# Mutating an antibody Fv against a bacterial DUF3247 domain-containing protein

Target, a bacterial DUF3247 domain-containing protein: MDNVTAYAALVREMDALRQAPAQALLARVDGPAQVCVLERDDGPLELEIHVRWHDAGRTALRLEGHARGGSTWSHEHLQETLVLPLKDLK

Starting Fv, numbered sequentially along its heavy (H:) and light (L:) chains: VH: QVQLVQSGAEVKKPGASVKVSCKGSGYNIADYFTHWVRQAPGQRLEWIGEILALYDFSKYNQKFKGRVTLTVDISASTAYMELSSLRSEDTAVYYCARLPDNNGKDIWGQGTLVTVSS VL: DVVMTQSPLSLPVTPGEPASISCRSSQSLLRPGDPERLNWYLQKPGQSPQLLIYGVSNRVSGVPDRFSGSGSGTDFTLKISRVEAEDVGVYYCMQGLYSPLTFGQGTKVEIK

Folding the sequences together gives this model.
Amino acid sequence: MDNVTAYAALVREMDALRQAPAQALLARVDGPAQVCVLERDDGPLELEIHVRWHDAGRTALRLEGHARGGSTWSHEHLQETLVLPLKDLK
Amino acid sequence: QVQLVQSGAEVKKPGASVKVSCKGSGYNIADYFTHWVRQAPGQRLEWIGEILALYDFSKYNQKFKGRVTLTVDISASTAYMELSSLRSEDTAVYYCARLPDNNGKDIWGQGTLVTVSS
Amino acid sequence: DVVMTQSPLSLPVTPGEPASISCRSSQSLLRPGDPERLNWYLQKPGQSPQLLIYGVSNRVSGVPDRFSGSGSGTDFTLKISRVEAEDVGVYYCMQGLYSPLTFGQGTKVEIK
């Protein structure tokens, strides 16, 4: 159940980043990840989003999202990927 | 035929600026990164920076930040590299290039010799 | 900056014999989900660099099969199985993963 809300939060943050201007996305490629910490009833949820080149030819970006949370005794780790063709950036 | 043709050799004094042109034909120069690379006599190739005119995006080697400006005139299909505050150690052959795509194709200009002497 | 170190820097060869060039990076070029962005270039006398191998081992169309690339992580090798006279020039490795892009010192291959 908490995985559903964690995944939804991850997808929401990734979609927000997808809507960023192309220049901002390009400046972030292979740089520091975007990190957000969201407070939840069962502990903090850490979202970590990387911007990377999807292919060697640089025809698309890849957003790699990670959500980590749950109790201090175990770590849940959800992943999601969004491929953004270079020609389609804002 | 896809090619990059550069402007001719330049002789400059220390403290001056130089602007090297790189005319691309056979493709839309705005849609691809144009890289600039130099080679001083007897030295390795050195990356200066890159520009993607489609999104007005450029990135520079920190070594040259503050002295180099990359631009593209899309209507002329021409990329430019301007290097200011020239020093004798800036004497090199300067190349523009479109580096490899997914199929391994790259394109290099013929090179432009810039000589900085007092 | 990622430092690329080639060995040897000078490589005299007899035509028909093999040649091998080593390239080491100061940090790993291996990253999950990404191809290793290690390229090999040949600069013949008086010419611009030309790409031979991209992504460690992929030959550019038209490059003879006597050229092969291998390696992973920090250690990479270019091999020429039988050197021909047209192969003379300076060979460079280049990493394209981290900014700034960086080249090795070059290996001058010449006929002895």

All structures and binding effects here were computed, not measured.

## Variant 1

Leucine in place of H:Phe33 and serine in place of L:Pro35 were predicted to impair binding severely. In CDR-H1, H:Phe33 had rested against target Trp53 and Arg58, whereas L:Pro35 had no stable contact. No reliable pose emerged. Losing the aromatic ring may have mattered, but neither mutation was tested alone.

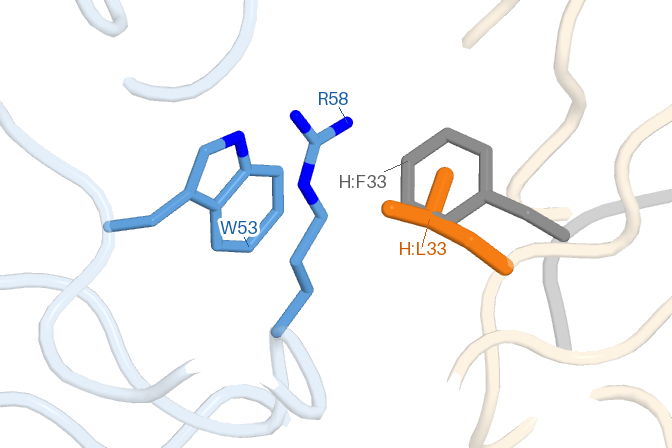
Leucine in place of H:Phe33 near target Trp53 and Arg58, with the old side chain gray, the new orange and target residues blue. Each close-up shows one of several predicted models, with close polar atoms joined by dashes; the discussion ignores those that don't recur across predictions.

## Variant 2

With arginine in place of H:Glu50 and phenylalanine in place of H:Tyr55, both in CDR-H2, computed binding went down sharply. H:Glu50 had formed a salt bridge with target Arg58. H:Tyr55 had nestled among target Ala22, Leu26, Leu86 and Leu89, hydrogen-bonding to the backbone of the last two. The pose became uncertain; charge repulsion, the missing hydroxyl or both could be responsible.

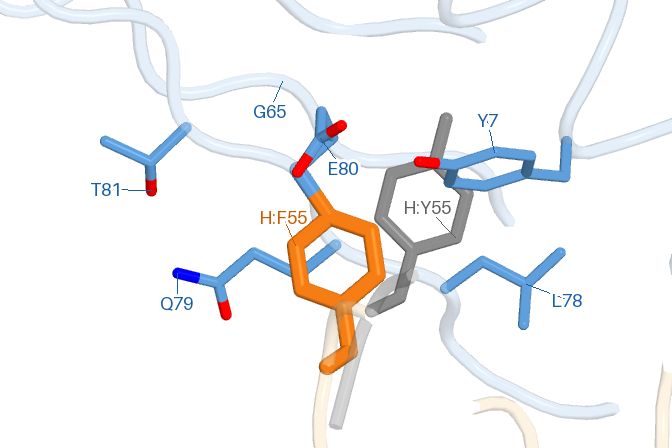
Phenylalanine in place of H:Tyr55, the old binder overlaid on the new pose, with target Tyr7, Leu78 and Glu80.

## Variant 3

Arginine in place of both H:Tyr55 and L:Gly96 was predicted to be very harmful. L:Gly96, in CDR-L3, had lacked a steady contact, and the variant found no dependable pose. A charge probably suited the leucines around H:Tyr55 poorly, though added bulk at L:96 may also have interfered.

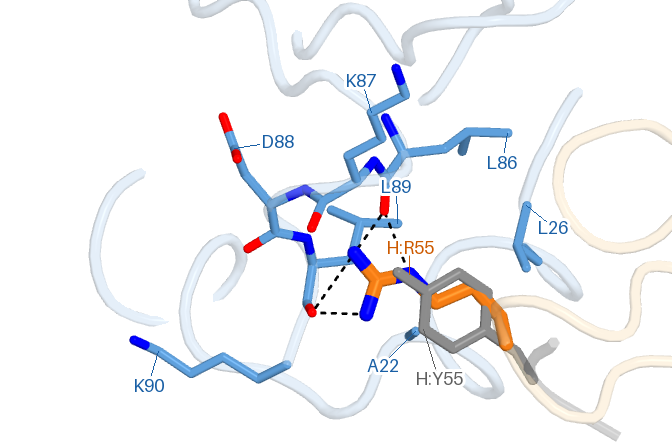
Arginine in place of H:Tyr55, with target Ala22, Leu26, Leu86 and Leu89.

## Variant 4

Predicted affinity decreased greatly with glutamate in place of L:Arg31. This CDR-L1 arginine had made a salt bridge with target Asp30 while lying against the like-charged target Arg52. The new pose was unreliable, but turning attraction to Asp30 into repulsion plausibly outweighed any relief near Arg52.

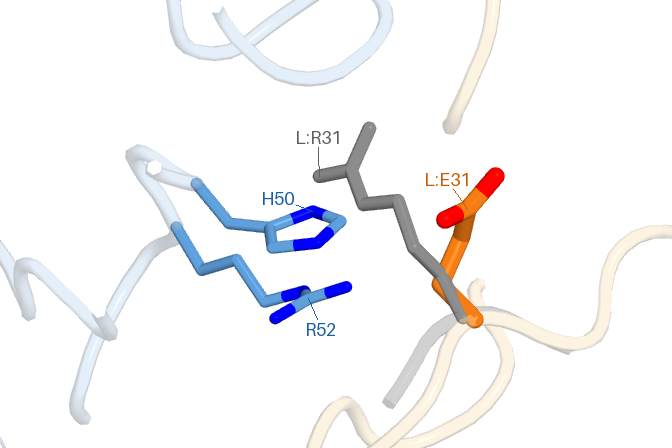
Glutamate in place of L:Arg31, the old binder overlaid on the new pose, with target His50 and Arg52.

## Variant 5

Tyrosine in place of H:Glu50 was predicted to diminish binding drastically. It removed the charge that had paired with target Arg58, and the Fv could not be placed with confidence. Either the lost pairing or crowding by the larger side chain might explain this.

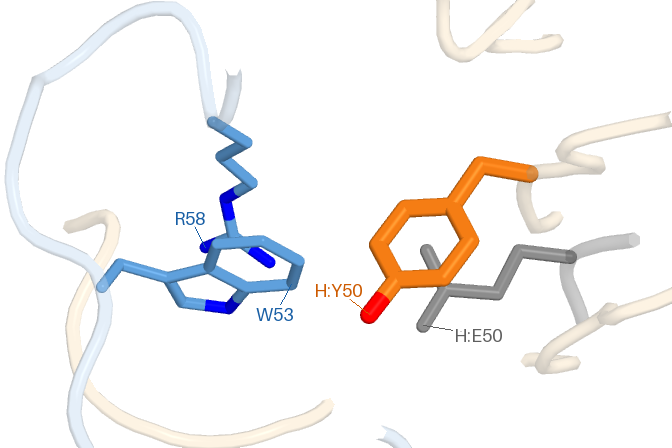
Tyrosine in place of H:Glu50, with target Trp53 and Arg58.

## Variant 6

Computed binding went down steeply with leucine in place of H:Asn102. From CDR-H3, the asparagine had hydrogen-bonded to target Asp55 and the backbone of target Gly57. Leucine is similar in size but has no polar group, suggesting that those bonds mattered, although no trustworthy pose remained to inspect.

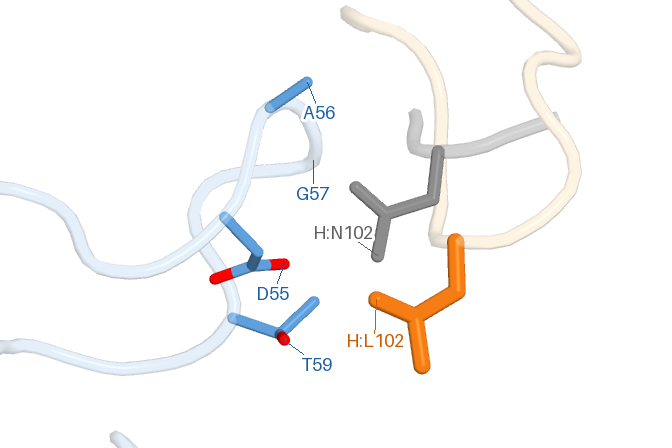
Leucine in place of H:Asn102, with target Asp55, Ala56, Gly57 and Thr59.

## Variant 7

Together, phenylalanine in place of H:Tyr55 and leucine in place of L:Arg31 were predicted to impair binding greatly. They removed a hydroxyl able to bond with the target backbone and the charge paired with target Asp30. The pose was left unresolved, and the two effects could not be separated.

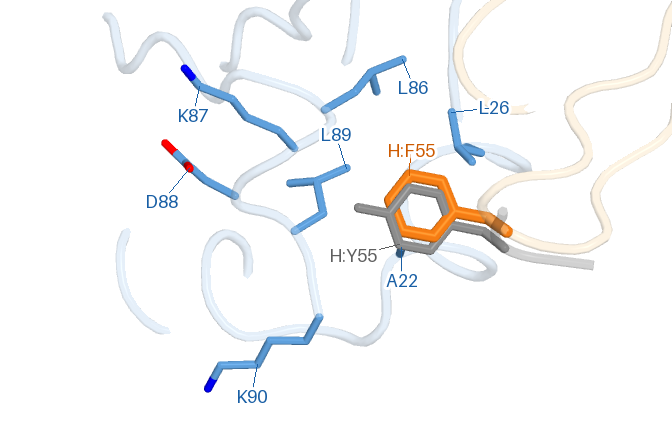
Phenylalanine in place of H:Tyr55, with target Ala22, Leu26, Leu86 and Leu89.

## Variant 8

Glutamate in place of L:Arg37 was predicted to be harmful. This CDR-L1 arginine had only grazed target Asp30 and Trp53, yet the variant had no convincing pose. Such light contacts explained little, though an acid near Asp30 may have been repelled.

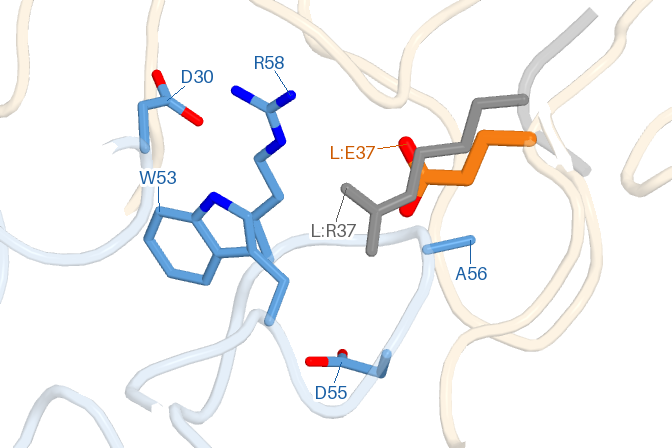
Glutamate in place of L:Arg37, with target Asp30, Trp53 and Arg58.

## Variant 9

Threonine in place of H:Asp101 was predicted to improve binding, and this variant replaced the starting Fv as the working design. Old and new residues alike merely brushed target Gly57 from CDR-H3, while H:Tyr55 gained a hydrogen bond to the backbone of target Lys87. Local contacts did not explain the gain; shedding a negative charge near the loop carrying target Asp55 may have helped.

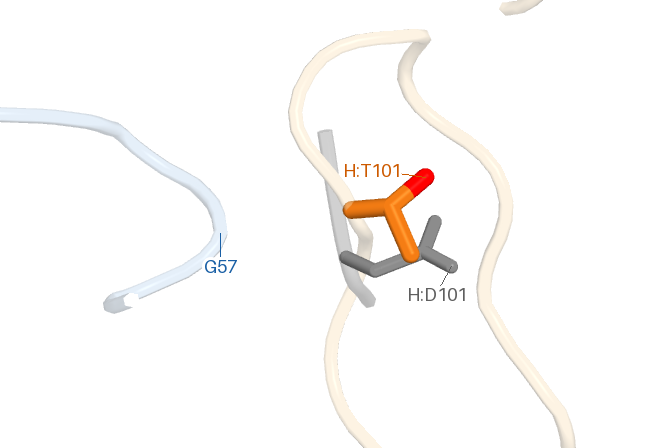
Threonine in place of H:Asp101, with target Gly57.

## Variant 10

With aspartate in place of H:Asn102, predicted affinity decreased relative to the working design. The hydrogen bonds to target Asp55 and Gly57 gave way to a glancing contact with target Thr59. H:Tyr55 also lost its bond to target Lys87, and L:Arg37 came near the like-charged target Arg62. Aspartate, like leucine, lacks a side-chain hydrogen-bond donor, and Asp55 probably repelled it too.

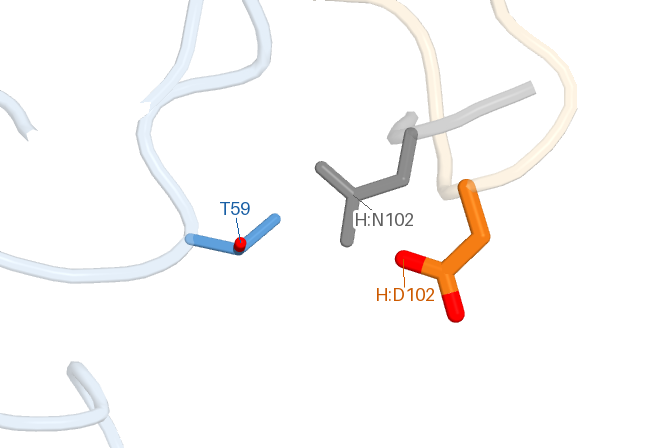
Aspartate in place of H:Asn102, the old binder overlaid on the new pose, with target Thr59.

## Variant 11

Asparagine in place of L:Arg31 was predicted to diminish binding sharply. The neutral amide could not reproduce the salt bridge to target Asp30, and no credible pose was found. Alongside the glutamate and leucine variants, this suggested a need for a long, positive side chain here.

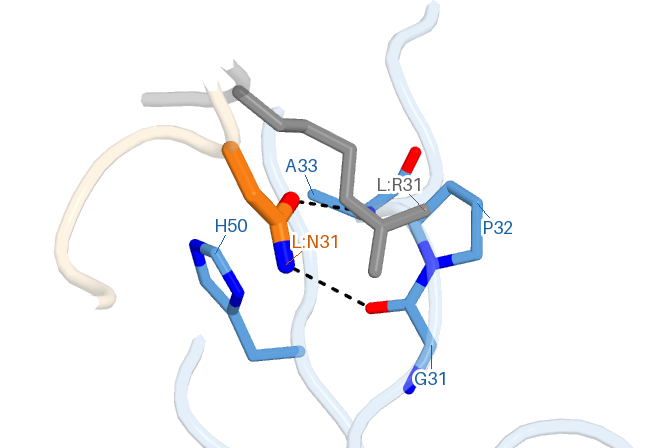
Asparagine in place of L:Arg31, the old binder overlaid on the new pose, with target Gly31, Pro32, Ala33 and His50.

## Variant 12

Computed binding went up with phenylalanine in place of H:Pro100, which joined the working design. The CDR-H3 proline had skimmed target Ala56 and Gly57; the phenylalanine lay against target Arg58, possibly in a cation–π interaction. Arg58 gained a hydrogen bond to the L:Gly96 backbone but lost its contact with H:Phe33 and its salt bridge with H:Glu50, so that bridge appeared dispensable here. H:Asn102 shifted its packing from target Asp55 to Gly57.

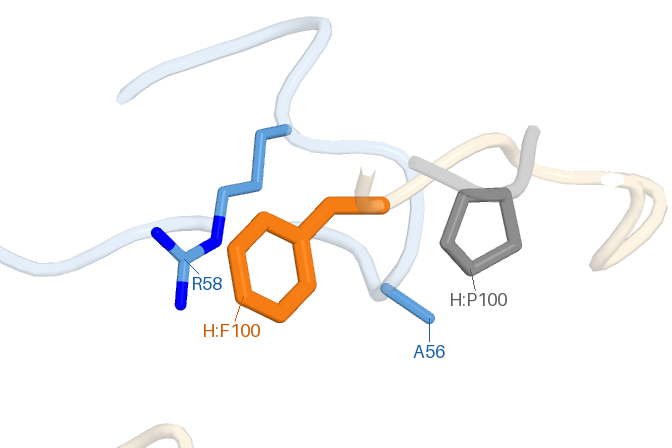
Phenylalanine in place of H:Pro100, with target Ala56 and Arg58.

## Variant 13

Glutamate in place of H:Asp106 and lysine in place of L:Arg37 were predicted to boost binding, and both were kept. Neither acid at H:106, in CDR-H3, engaged the target steadily. L:Arg37 had by now formed a salt bridge with target Asp30 but sat near the like-charged target Arg58; lysine touched both only lightly. Elsewhere, H:Asn102 gained a hydrogen bond to the backbone of target Ala56, and L:Leu97 settled against target Asp30. Reduced repulsion may have contributed, but neither mutation could be credited alone.

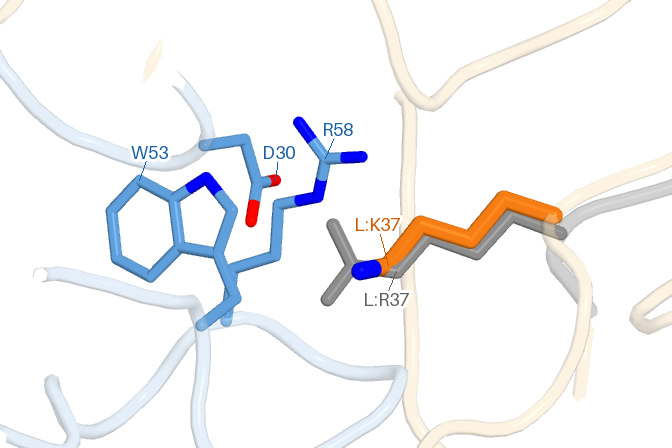
Lysine in place of L:Arg37, with target Asp30, Trp53 and Arg58.

## Variant 14

Glutamine in place of H:Phe100 with aspartate in place of H:Asn102 was predicted to be highly harmful. The pair removed the ring against target Arg58 and the amide of the residue bonded to target Asp55, Ala56 and Gly57, leaving the pose in doubt. Aspartate alone had fared poorly earlier, and losing the ring may have compounded that.

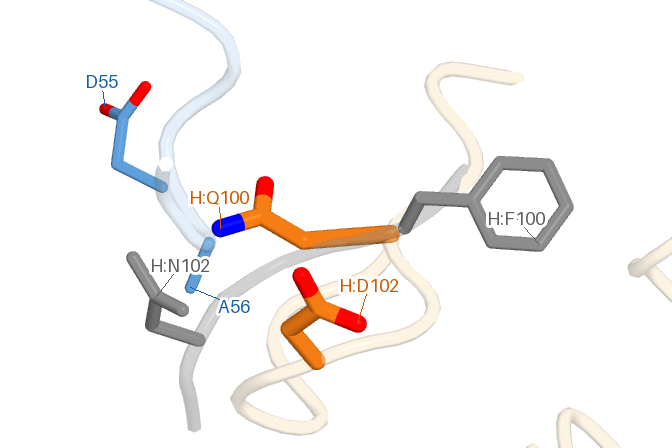
Glutamine in place of H:Phe100 and aspartate in place of H:Asn102, the old binder overlaid on the new pose, with target Asp55 and Ala56.

## Variant 15

Predicted affinity decreased with asparagine in place of H:Asp56 and tryptophan in place of L:Asp34. In CDR-H2, H:56 kept its backbone hydrogen bond to target Gln23. In CDR-L1, L:Asp34 had formed salt bridges with target Arg52 and Arg62, despite nearby target Asp30 and Glu64. Tryptophan instead leaned on both arginines and target Trp53. That packing probably failed to repay the lost bridges, though the mutation was not isolated.

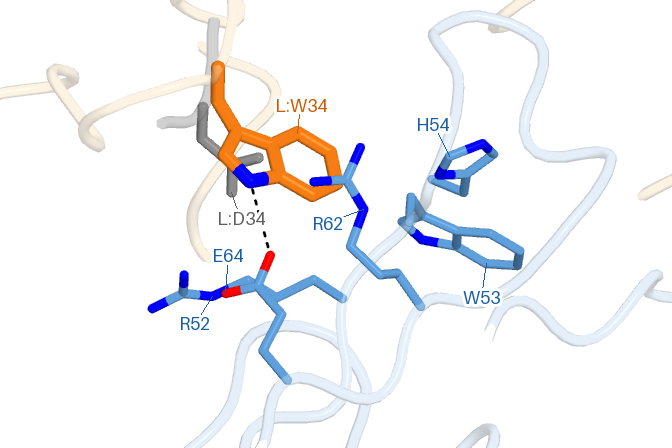
Tryptophan in place of L:Asp34, with target Arg52, Trp53, Arg62 and Glu64.

## What the target wanted

Variant 13 was the best design, with predicted binding far above the start. It carried H:Phe100, H:Thr101, H:Glu106 and L:Lys37.

Final sequence: VH: QVQLVQSGAEVKKPGASVKVSCKGSGYNIADYFTHWVRQAPGQRLEWIGEILALYDFSKYNQKFKGRVTLTVDISASTAYMELSSLRSEDTAVYYCARLFTNNGKEIWGQGTLVTVSS VL: DVVMTQSPLSLPVTPGEPASISCRSSQSLLRPGDPEKLNWYLQKPGQSPQLLIYGVSNRVSGVPDRFSGSGSGTDFTLKISRVEAEDVGVYYCMQGLYSPLTFGQGTKVEIK

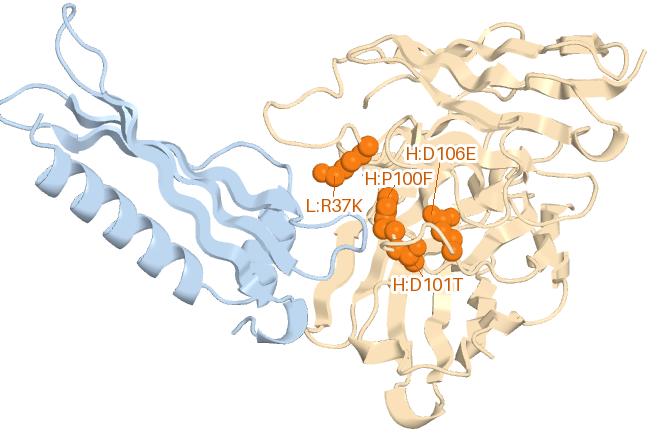
The final complex, target pale blue and binder pale orange, with side chains that differ from the start as orange spheres.

The predictions favored an aromatic ring at H:100 against target Arg58, a hydrogen-bonding amide at H:102 for target Asp55 to Gly57, threonine over aspartate at H:101, and arginine at L:31 for target Asp30. Less firmly, since they were mutated only in pairs, they favored H:Phe33 on target Trp53, an acid at L:34 for target Arg52 and Arg62, and H:Tyr55 among the target's leucines. H:Leu52 and H:Phe57 also covered that hydrophobic patch but went untested.

The predictions disfavored acids at L:31, L:37 and H:102, a neutral residue at L:31, leucine at H:102, and bulky replacements for H:Glu50.